Engineer: The target is a heavy-metal-associated domain-containing protein from Pseudomonadota, possibly one domain of a longer chain. Target sequence: MKSIDLRVEGMTCASCVRHVNSALASVAGVDEVSIDLATGRVRVSGDADAQALVAALQDAGYPARREASAPEASKARGCGGGSCCCH
The binder is a nanobody, numbered sequentially along the chain shown. Starting design: QVQLQESGGGLVQAGGSLRLSCAASGHSSSFHTMGWFRQAPGKEREFVGAIRWSGGSTSYADSVKDRFTISRDNAKNTVYLEMNNLKPEDTAVYYCAAASYSTNVYYEEEVYEYWGQGTQVTVSS

Structure prediction before any mutation:
């Protein structure tokens, strides 16, 4: 079992947290998901592929990158339309 | 499909105690957060408390802190709400809720994916 740390942008309200989890849960191998709304940090445990997790979040409108092993400070801004990014 | 079933509600005198149960059933057994909410007549539903499945940490609303205790039984996928020193203002329909993930905003209704039907608790003076 392994743990992947992600930085997720665009989470502005509690509904976004649930949507982020829904996107991650669609990826095979996900066991636990932990989401911190204030920091945008997300921890995913299980056997899921990190690139698949990032792709699922980007498809849902949440820019994301793997953290801790990727020093690149890449940022992608924006979330899907709507006033709280959860339309 | 996940089902949550509350039980243990009823009528109790002020100062008394009651223990509610929330049993999870269905094909999902990996909830990571379980919460309790309540709704008194004519009021909005409010957060009561929550427990993380992993590690067992609990959090409570200020109005029930030190009177209510949340615990769990990992083998049964069941969470309990132990209510002590009950007051008439605790009268409400109590709901359990579950999420397949953990979050620091566990007090917000929007983060919960599954909800029970509610159980009535009535505290008489």
């Amino acid at each position: 079992m392994k743990s992947i740390d992600l930085r997720v942008e665009g989470m502005t309200c509690a509904s976004c947290v649930r949507h982020v989890n829904s996107a991650l849960a669609s990826v095979a191998g996900v066991d636990e998901v932990s989401i911190d709304l204030a920091t945008g940090r997300v921890r995913v445990s299980g056997d899921a592929d990190a690139q698949a997790l990032v792709a699922a979040l980007q498809d849902a409108g949440y820019p994301a990158r793997r953290e801790a092993s990727a020093p690149e400070a890449s940022k992608a801004r924006g979330c899907g339309g709507g006033s709280c990014c959860c339309h | 499909q996940v089902q949550l079933q509350e039980s243990g509600g009823g009528l109790v005198q002020a100062g008394g105690s009651l223990r509610l149960s929330c049993a999870a059933s269905g094909h999902s057994s990996s909830f990571h957060t379980m919460g309790w909410f309540r709704q008194a007549p004519g009021k909005e539903r409010e957060f009561v408390g929550a427990i993380r499945w992993s590690g067992g940490s609990t959090s409570y609303a200020d109005s029930v802190k030190d009177r209510f205790t949340i615990s769990r039984d990992n083998a049964k996928n069941t969470v309990y709400l132990e209510m002590n020193n009950l007051k008439p203002e605790d009268t409400a329909v109590y709901y359990c809720a579950a999420a397949s993930y953990s979050t620091n905003v566990y007090y917000e209704e929007e983060v919960y994916e599954y909800w029970g039907q509610g159980t009535q608790v009535t505290v008489s003076s």
How does it sit?

Analyst: Mostly through CDR3, which runs beside the target strand from D31 to D36. Binder S102 and N104 pair backbone to backbone with target V33 and I35. Binder Y101 covers a largely greasy patch made by target V17, N21, V33 and I35. N104 and V105 reach the loop at target L37, while E108, E110, V111 and E113 lie along the helix from target A14 to N21. From CDR1, binder H32 touches target E32. All of this is computed, structures and binding outcomes alike; no experiment stands behind it.

Engineer: Start with E113->Q in CDR3. E113 packs against target R18 and hydrogen-bonds to target N21. A basic question: what does the swap do to predicted affinity?

Analyst: Leaves it about where it was, by prediction, so the baseline stays as it is. Q113 still packs against R18 but loses the bond to N21. That bond probably contributes little here.

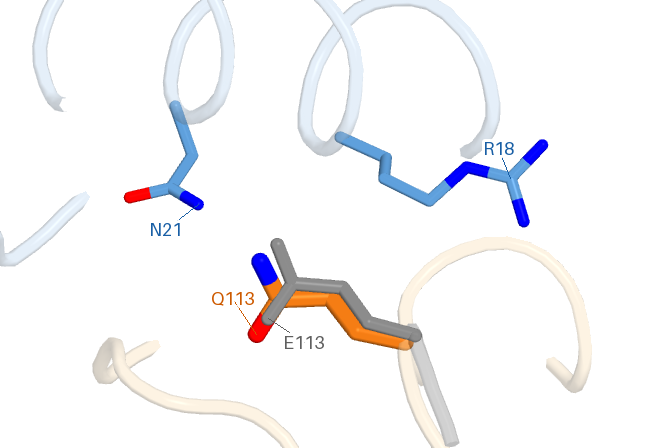
Close-up of E113->Q, with target R18 and N21. Throughout, dashed lines are the polar contacts of just the one model drawn; the text follows the consensus of the predictions, so the two can differ.

Engineer: Next, N104->M/V111->I, both in CDR3. N104 pairs with the backbone of target I35, and its side chain bonds to D36 and to the backbone of L37. V111 packs on target A14 and V17. Is this mutant predicted to be a weaker binder?

Analyst: Yes, far weaker by prediction, and the baseline stands. The model gives no placement reliable enough to read new contacts from. One plausible factor is that methionine's side chain can't replace asparagine's hydrogen bonds, but the swaps come together, so neither can be blamed alone.

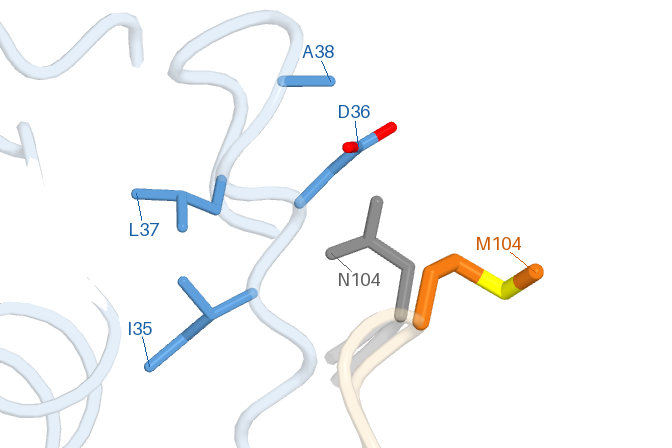
Close-up of N104->M, with target I35, D36, L37 and A38.

Engineer: Now N104->D alone. The same asparagine contacts are at stake, and the new side chain brings a negative charge near target D36. Does it give better predicted affinity than the baseline has?

Analyst: Yes, better predicted affinity, and D104 joins the baseline. The backbone pairing with I35 survives. D104 sits close to D36, an unfavorable like charge, but its side chain now bonds to the backbones of both L37 and A38. That extra hold on the loop may outweigh the repulsion.

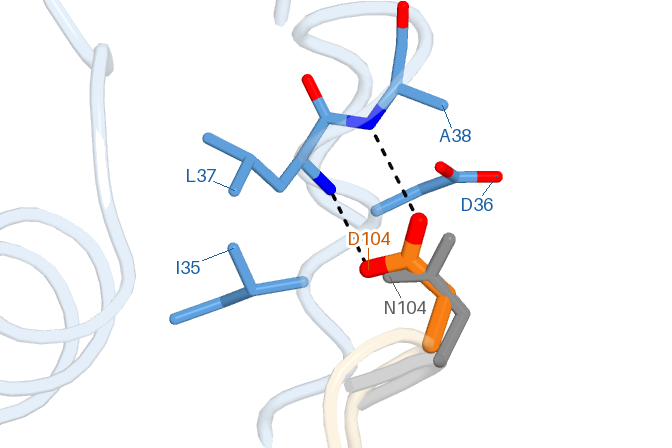
Close-up of N104->D, with target I35, D36, L37 and A38.

Engineer: With D104 in place, take Y101->N/Y112->D in CDR3. Y101 covers target V17, N21, V33 and I35; Y112 offers a backbone hydrogen bond to target R18. Does the pair bring about stronger predicted binding?

Analyst: No, predicted binding weakens greatly, and the baseline is unchanged. The mutant's pose can't be trusted, so its contacts stay unknown. Asparagine is small and polar, probably a poor cover for the greasy patch, though Y112->D may share the blame.

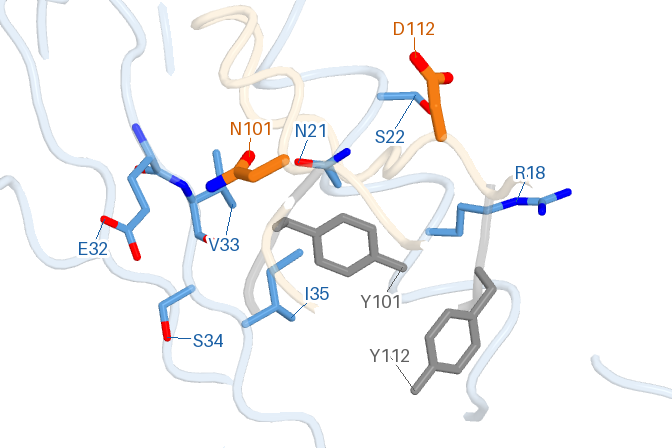
Close-up of Y101->N/Y112->D, laid onto the earlier design's pose, with target R18, N21, S22, E32, V33, S34 and I35.

Engineer: Then H32->R/S102->H. H32, in CDR1, packs on target E32. S102, in CDR3, pairs with the backbones of V33 and I35 and bonds to S34. What does this do to predicted affinity?

Analyst: Raises it, according to the prediction, and both swaps join the baseline. R32 keeps the packing on E32 and adds a salt bridge. H102 keeps the backbone pairing and trades the hydrogen bond to S34 for packing against it. The opposite charges at R32 and E32 are a likely help, but the pair doesn't show how much each swap gives.

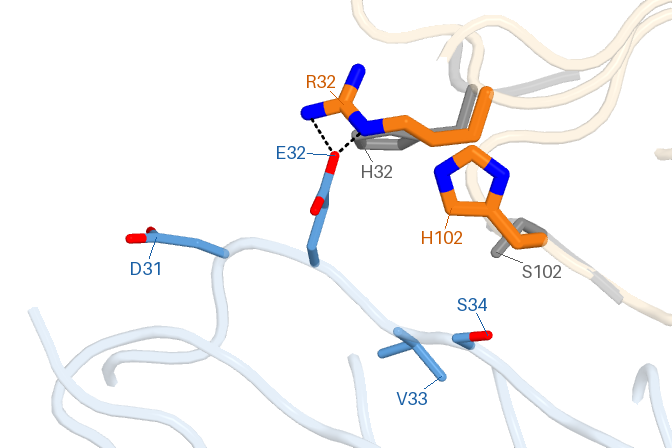
Close-up of H32->R/S102->H, with target D31, E32, V33 and S34.

Engineer: On that baseline, E108->Y/E109->A in CDR3. E108 packs on target A14, and E109 has no steady contact. Is the mutant a weaker binder by prediction?

Analyst: No, predicted binding is about unchanged, so neither swap is kept. Y108 still packs on A14, and A109 touches nothing steadily. The larger aromatic ring finds no additional partner, which may be why it gains nothing.

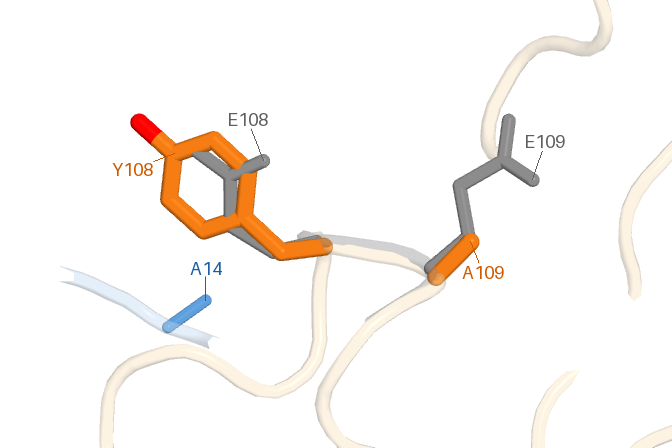
Close-up of E108->Y/E109->A, with target A14.

Engineer: S100->D/V111->L, again in CDR3. S100 only grazes target N21, while V111 packs on A14 and V17. Better predicted affinity than the baseline?

Analyst: No, much poorer predicted affinity, and the baseline holds. Yet D100 gains a hydrogen bond to N21, and L111 keeps both of valine's contacts. H102 also picks up contact with target E32, and E110 a backbone bond to R18, while Y101 loses I35. These contacts don't explain so large a drop.

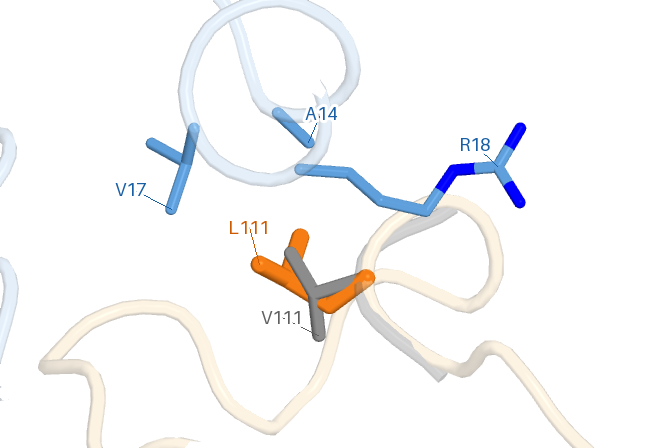
Close-up of V111->L, with target A14, V17 and R18.

Engineer: Y101->H/V111->F: the tyrosine over V17, N21, V33 and I35, and the valine on A14 and V17. Does this bring about stronger predicted binding?

Analyst: No, the prediction is far weaker binding, and the baseline stays. H101 bonds to N21 and packs on N21 and V33, but gives up V17 and I35. F111 keeps V17 and loses A14, which V105 now touches. A smaller, more polar ring at 101 probably covers the greasy patch less well, though F111 could contribute to the loss.

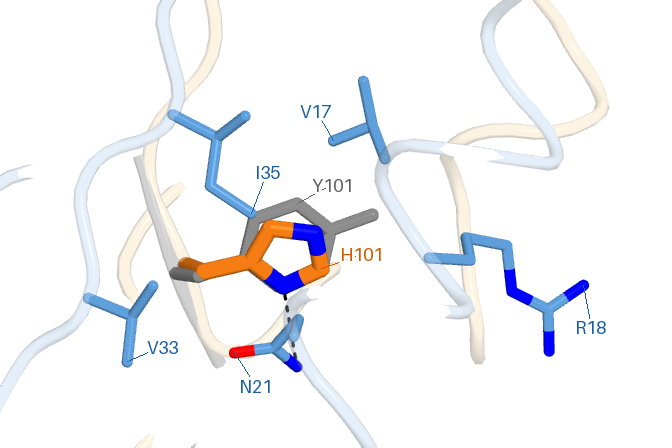
Close-up of Y101->H, with target V17, R18, N21, V33 and I35.

Engineer: T103->W/D104->L, neighbors in CDR3. T103's side chain bonds to the backbone of target I35; D104 pairs with I35's backbone and holds the loop at L37 and A38. What happens to predicted affinity?

Analyst: It is sharply reduced in the prediction, and the baseline stays. No dependable pose emerges. Neither new side chain can make the bonds to target backbone that T103 and D104 make, a likely cost, but the two effects can't be separated.

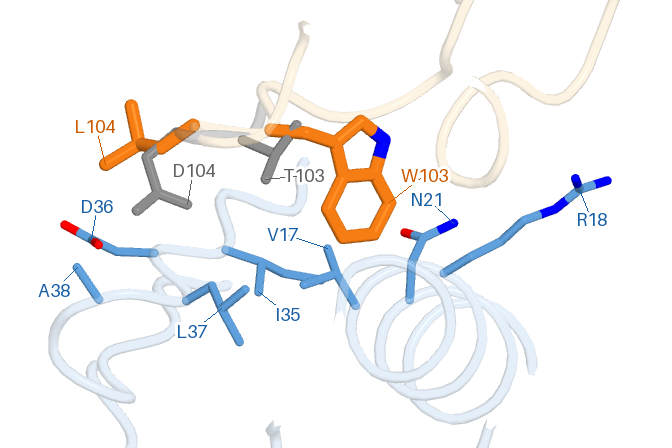
Close-up of T103->W/D104->L, laid onto the earlier design's pose, with target V17, R18, N21, I35, D36, L37 and A38.

Engineer: E110->Q/V111->M. E110 packs on target A14, V111 on A14 and V17. Does this mutant come out as a weaker binder?

Analyst: No, predicted binding is about the same, and the baseline is kept. Q110 packs on A14 and S15, while M111 only brushes A14 and R18. H102 gains contact with E32, and V105 with A14. Those gains may offset the looser fit at 111.

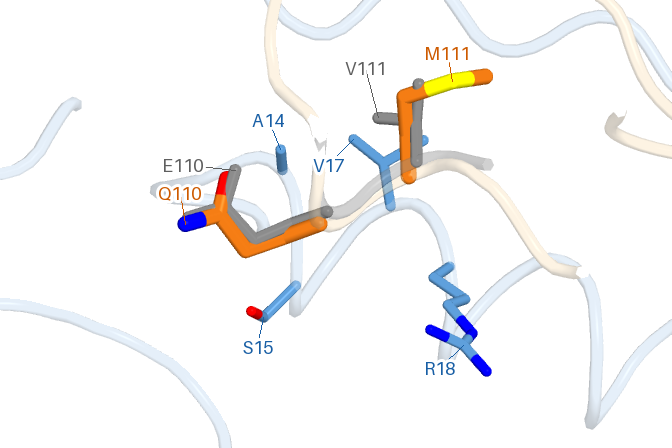
Close-up of E110->Q/V111->M, with target A14, S15, V17 and R18.

Engineer: R32->N/Y101->V. R32 has its salt bridge with target E32, and Y101 its patch of V17, N21, V33 and I35. Better predicted affinity than the baseline has?

Analyst: No, far poorer predicted affinity; the baseline remains. N32 still packs on E32 without the salt bridge. V101 keeps N21, V33 and I35 but loses V17, and new contacts from S100, T103 and V105 don't rescue the mutant. Lost charge pairing and a smaller side chain at 101 are both plausible causes.

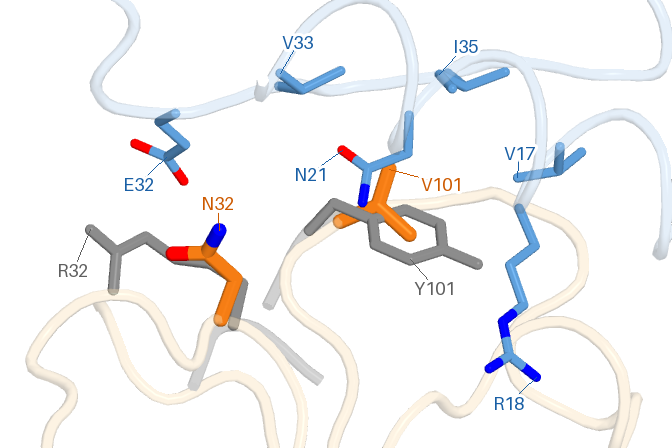
Close-up of R32->N/Y101->V, with target V17, R18, N21, E32, V33 and I35.

Engineer: T33->I in CDR1 with E109->A in CDR3. Neither old residue has a steady target contact. Does the pair bring about stronger predicted binding?

Analyst: Yes, stronger binding is predicted, and I33 and A109 join the baseline. Neither new residue touches the target steadily either, so the contacts don't explain the gain.

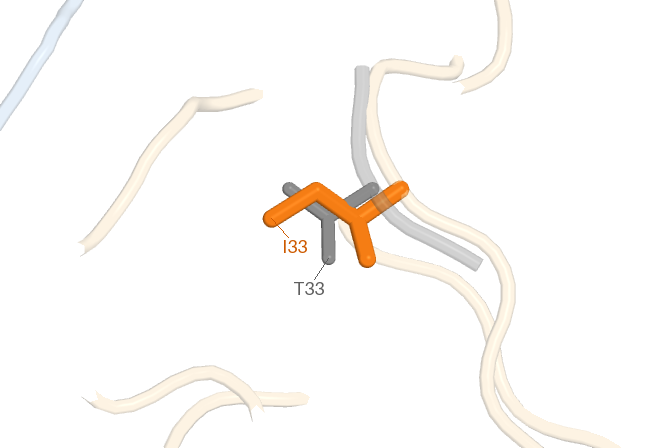
Close-up of T33->I, with no target residue near enough to be drawn.

Engineer: From there, R32->H/Y101->Q. Again the salt bridge to target E32 and the tyrosine's patch are at stake. What does it do to predicted affinity?

Analyst: Reduces it greatly, by prediction, and the baseline stands. H32 packs on E32 without a salt bridge. Q101 bonds to N21 and packs on V17 and N21, but leaves V33 and I35. S100 gains a bond to N21 as E113 loses one. Polar glutamine probably suits the patch poorly, though the change at 32 may add to the loss.

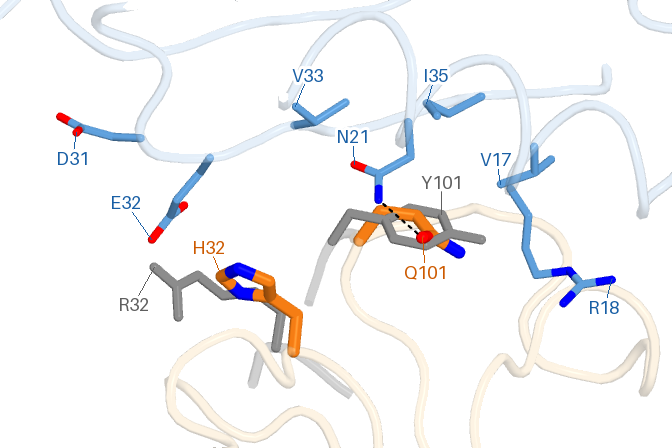
Close-up of R32->H/Y101->Q, with target V17, R18, N21, D31, E32, V33 and I35.

Engineer: I33->D/Y101->F. I33 has no steady contact; Y101 is the same tyrosine, and phenylalanine keeps its ring. A weaker binder, by prediction?

Analyst: Yes, weaker, and the baseline is unchanged. F101 keeps all of tyrosine's contacts and adds R18, S100 gains a bond to N21, and D33 touches nothing steadily. The contacts offer no reason for the drop, and the pair can't say which swap causes it.

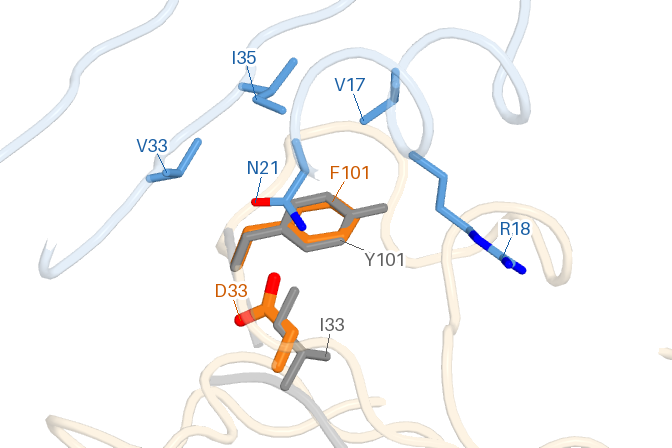
Close-up of I33->D/Y101->F, with target V17, R18, N21, V33 and I35.

Engineer: Y101->H by itself, then, against the same V17, N21, V33 and I35. Better predicted affinity than the baseline?

Analyst: No, far poorer predicted affinity, and Y101 stays. H101 bonds to N21 and packs on N21 and V33, losing V17 and I35, while S100 also bonds to N21. This isolates the swap: histidine alone is costly here, probably because it covers less of the greasy surface.

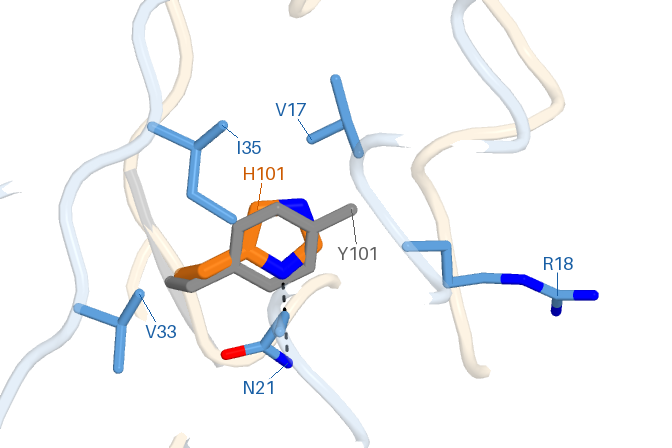
Close-up of Y101->H, with target V17, R18, N21, V33 and I35.

Engineer: And V111->L alone, where valine packs on target A14 and V17. Stronger predicted binding?

Analyst: No, predicted binding weakens, and V111 stays. L111 merely skims A14 and R18, and E113 loses its bond to N21. The bulkier side chain may fit less snugly, although M111 sits just as loosely beside Q110 without a predicted penalty.

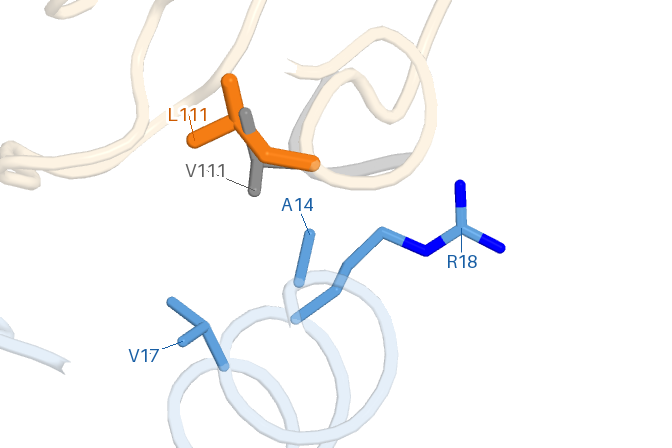
Close-up of V111->L, with target A14, V17 and R18.

Engineer: R32->G/E110->L. R32 holds target E32 by charge and packing; E110 packs on A14. What is the predicted effect on affinity?

Analyst: A reduction, and the baseline stands. G32 makes no steady contact, while L110 still packs on A14. Losing the salt bridge is the likelier cause, but the pair leaves that unproven.

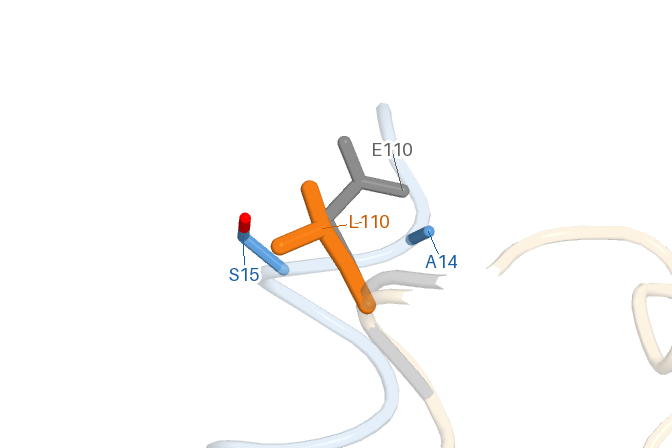
Close-up of E110->L, with target A14 and S15.

Engineer: So which design is best overall?

Analyst: The baseline carrying H32->R, T33->I, S102->H, N104->D and E109->A. It is predicted to be far better than the start, with moderate confidence in its modelled interface. Final sequence: QVQLQESGGGLVQAGGSLRLSCAASGHSSSFRIMGWFRQAPGKEREFVGAIRWSGGSTSYADSVKDRFTISRDNAKNTVYLEMNNLKPEDTAVYYCAAASYHTDVYYEAEVYEYWGQGTQVTVSS

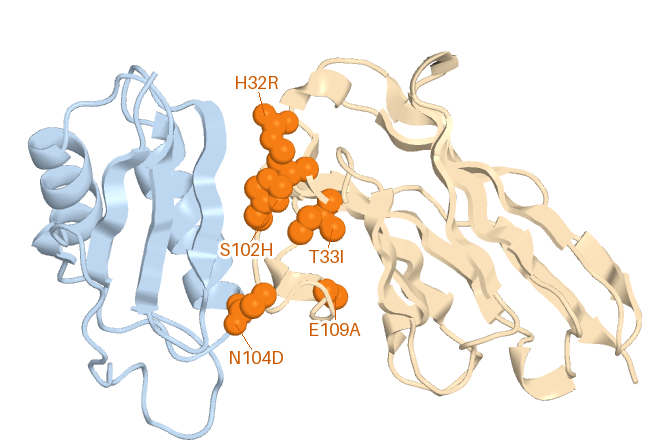
The whole final complex, with the target pale blue, the binder pale orange, and side chains that differ from the start as orange spheres.

Engineer: What does this target want from a binder?

Analyst: The predictions favor a CDR3 that pairs with the strand backbone at V33 and I35, with a tyrosine at 101 over V17, N21, V33 and I35. Histidine there is costly even alone; asparagine, valine and glutamine appear only in pairs that fall far, and phenylalanine in one that falls less.

At 104, they favor a side chain that can hydrogen-bond to the loop backbone at L37 and A38. Aspartate beats asparagine despite D36 nearby, while methionine and leucine appear only in failing pairs. At 32, a positive charge facing E32 looks useful, though arginine is never tested alone. H102 arrives with it, so its own value is uncertain.

At 111, valine is the safest choice beside A14 and V17: leucine alone is worse, though methionine passes with Q110. The rim is more forgiving: E113->Q is neutral, as is E108->Y paired with E109->A. The benefit of I33 with A109 remains unexplained. Above all, avoid trading Y101's broad cover for a single polar bond to N21.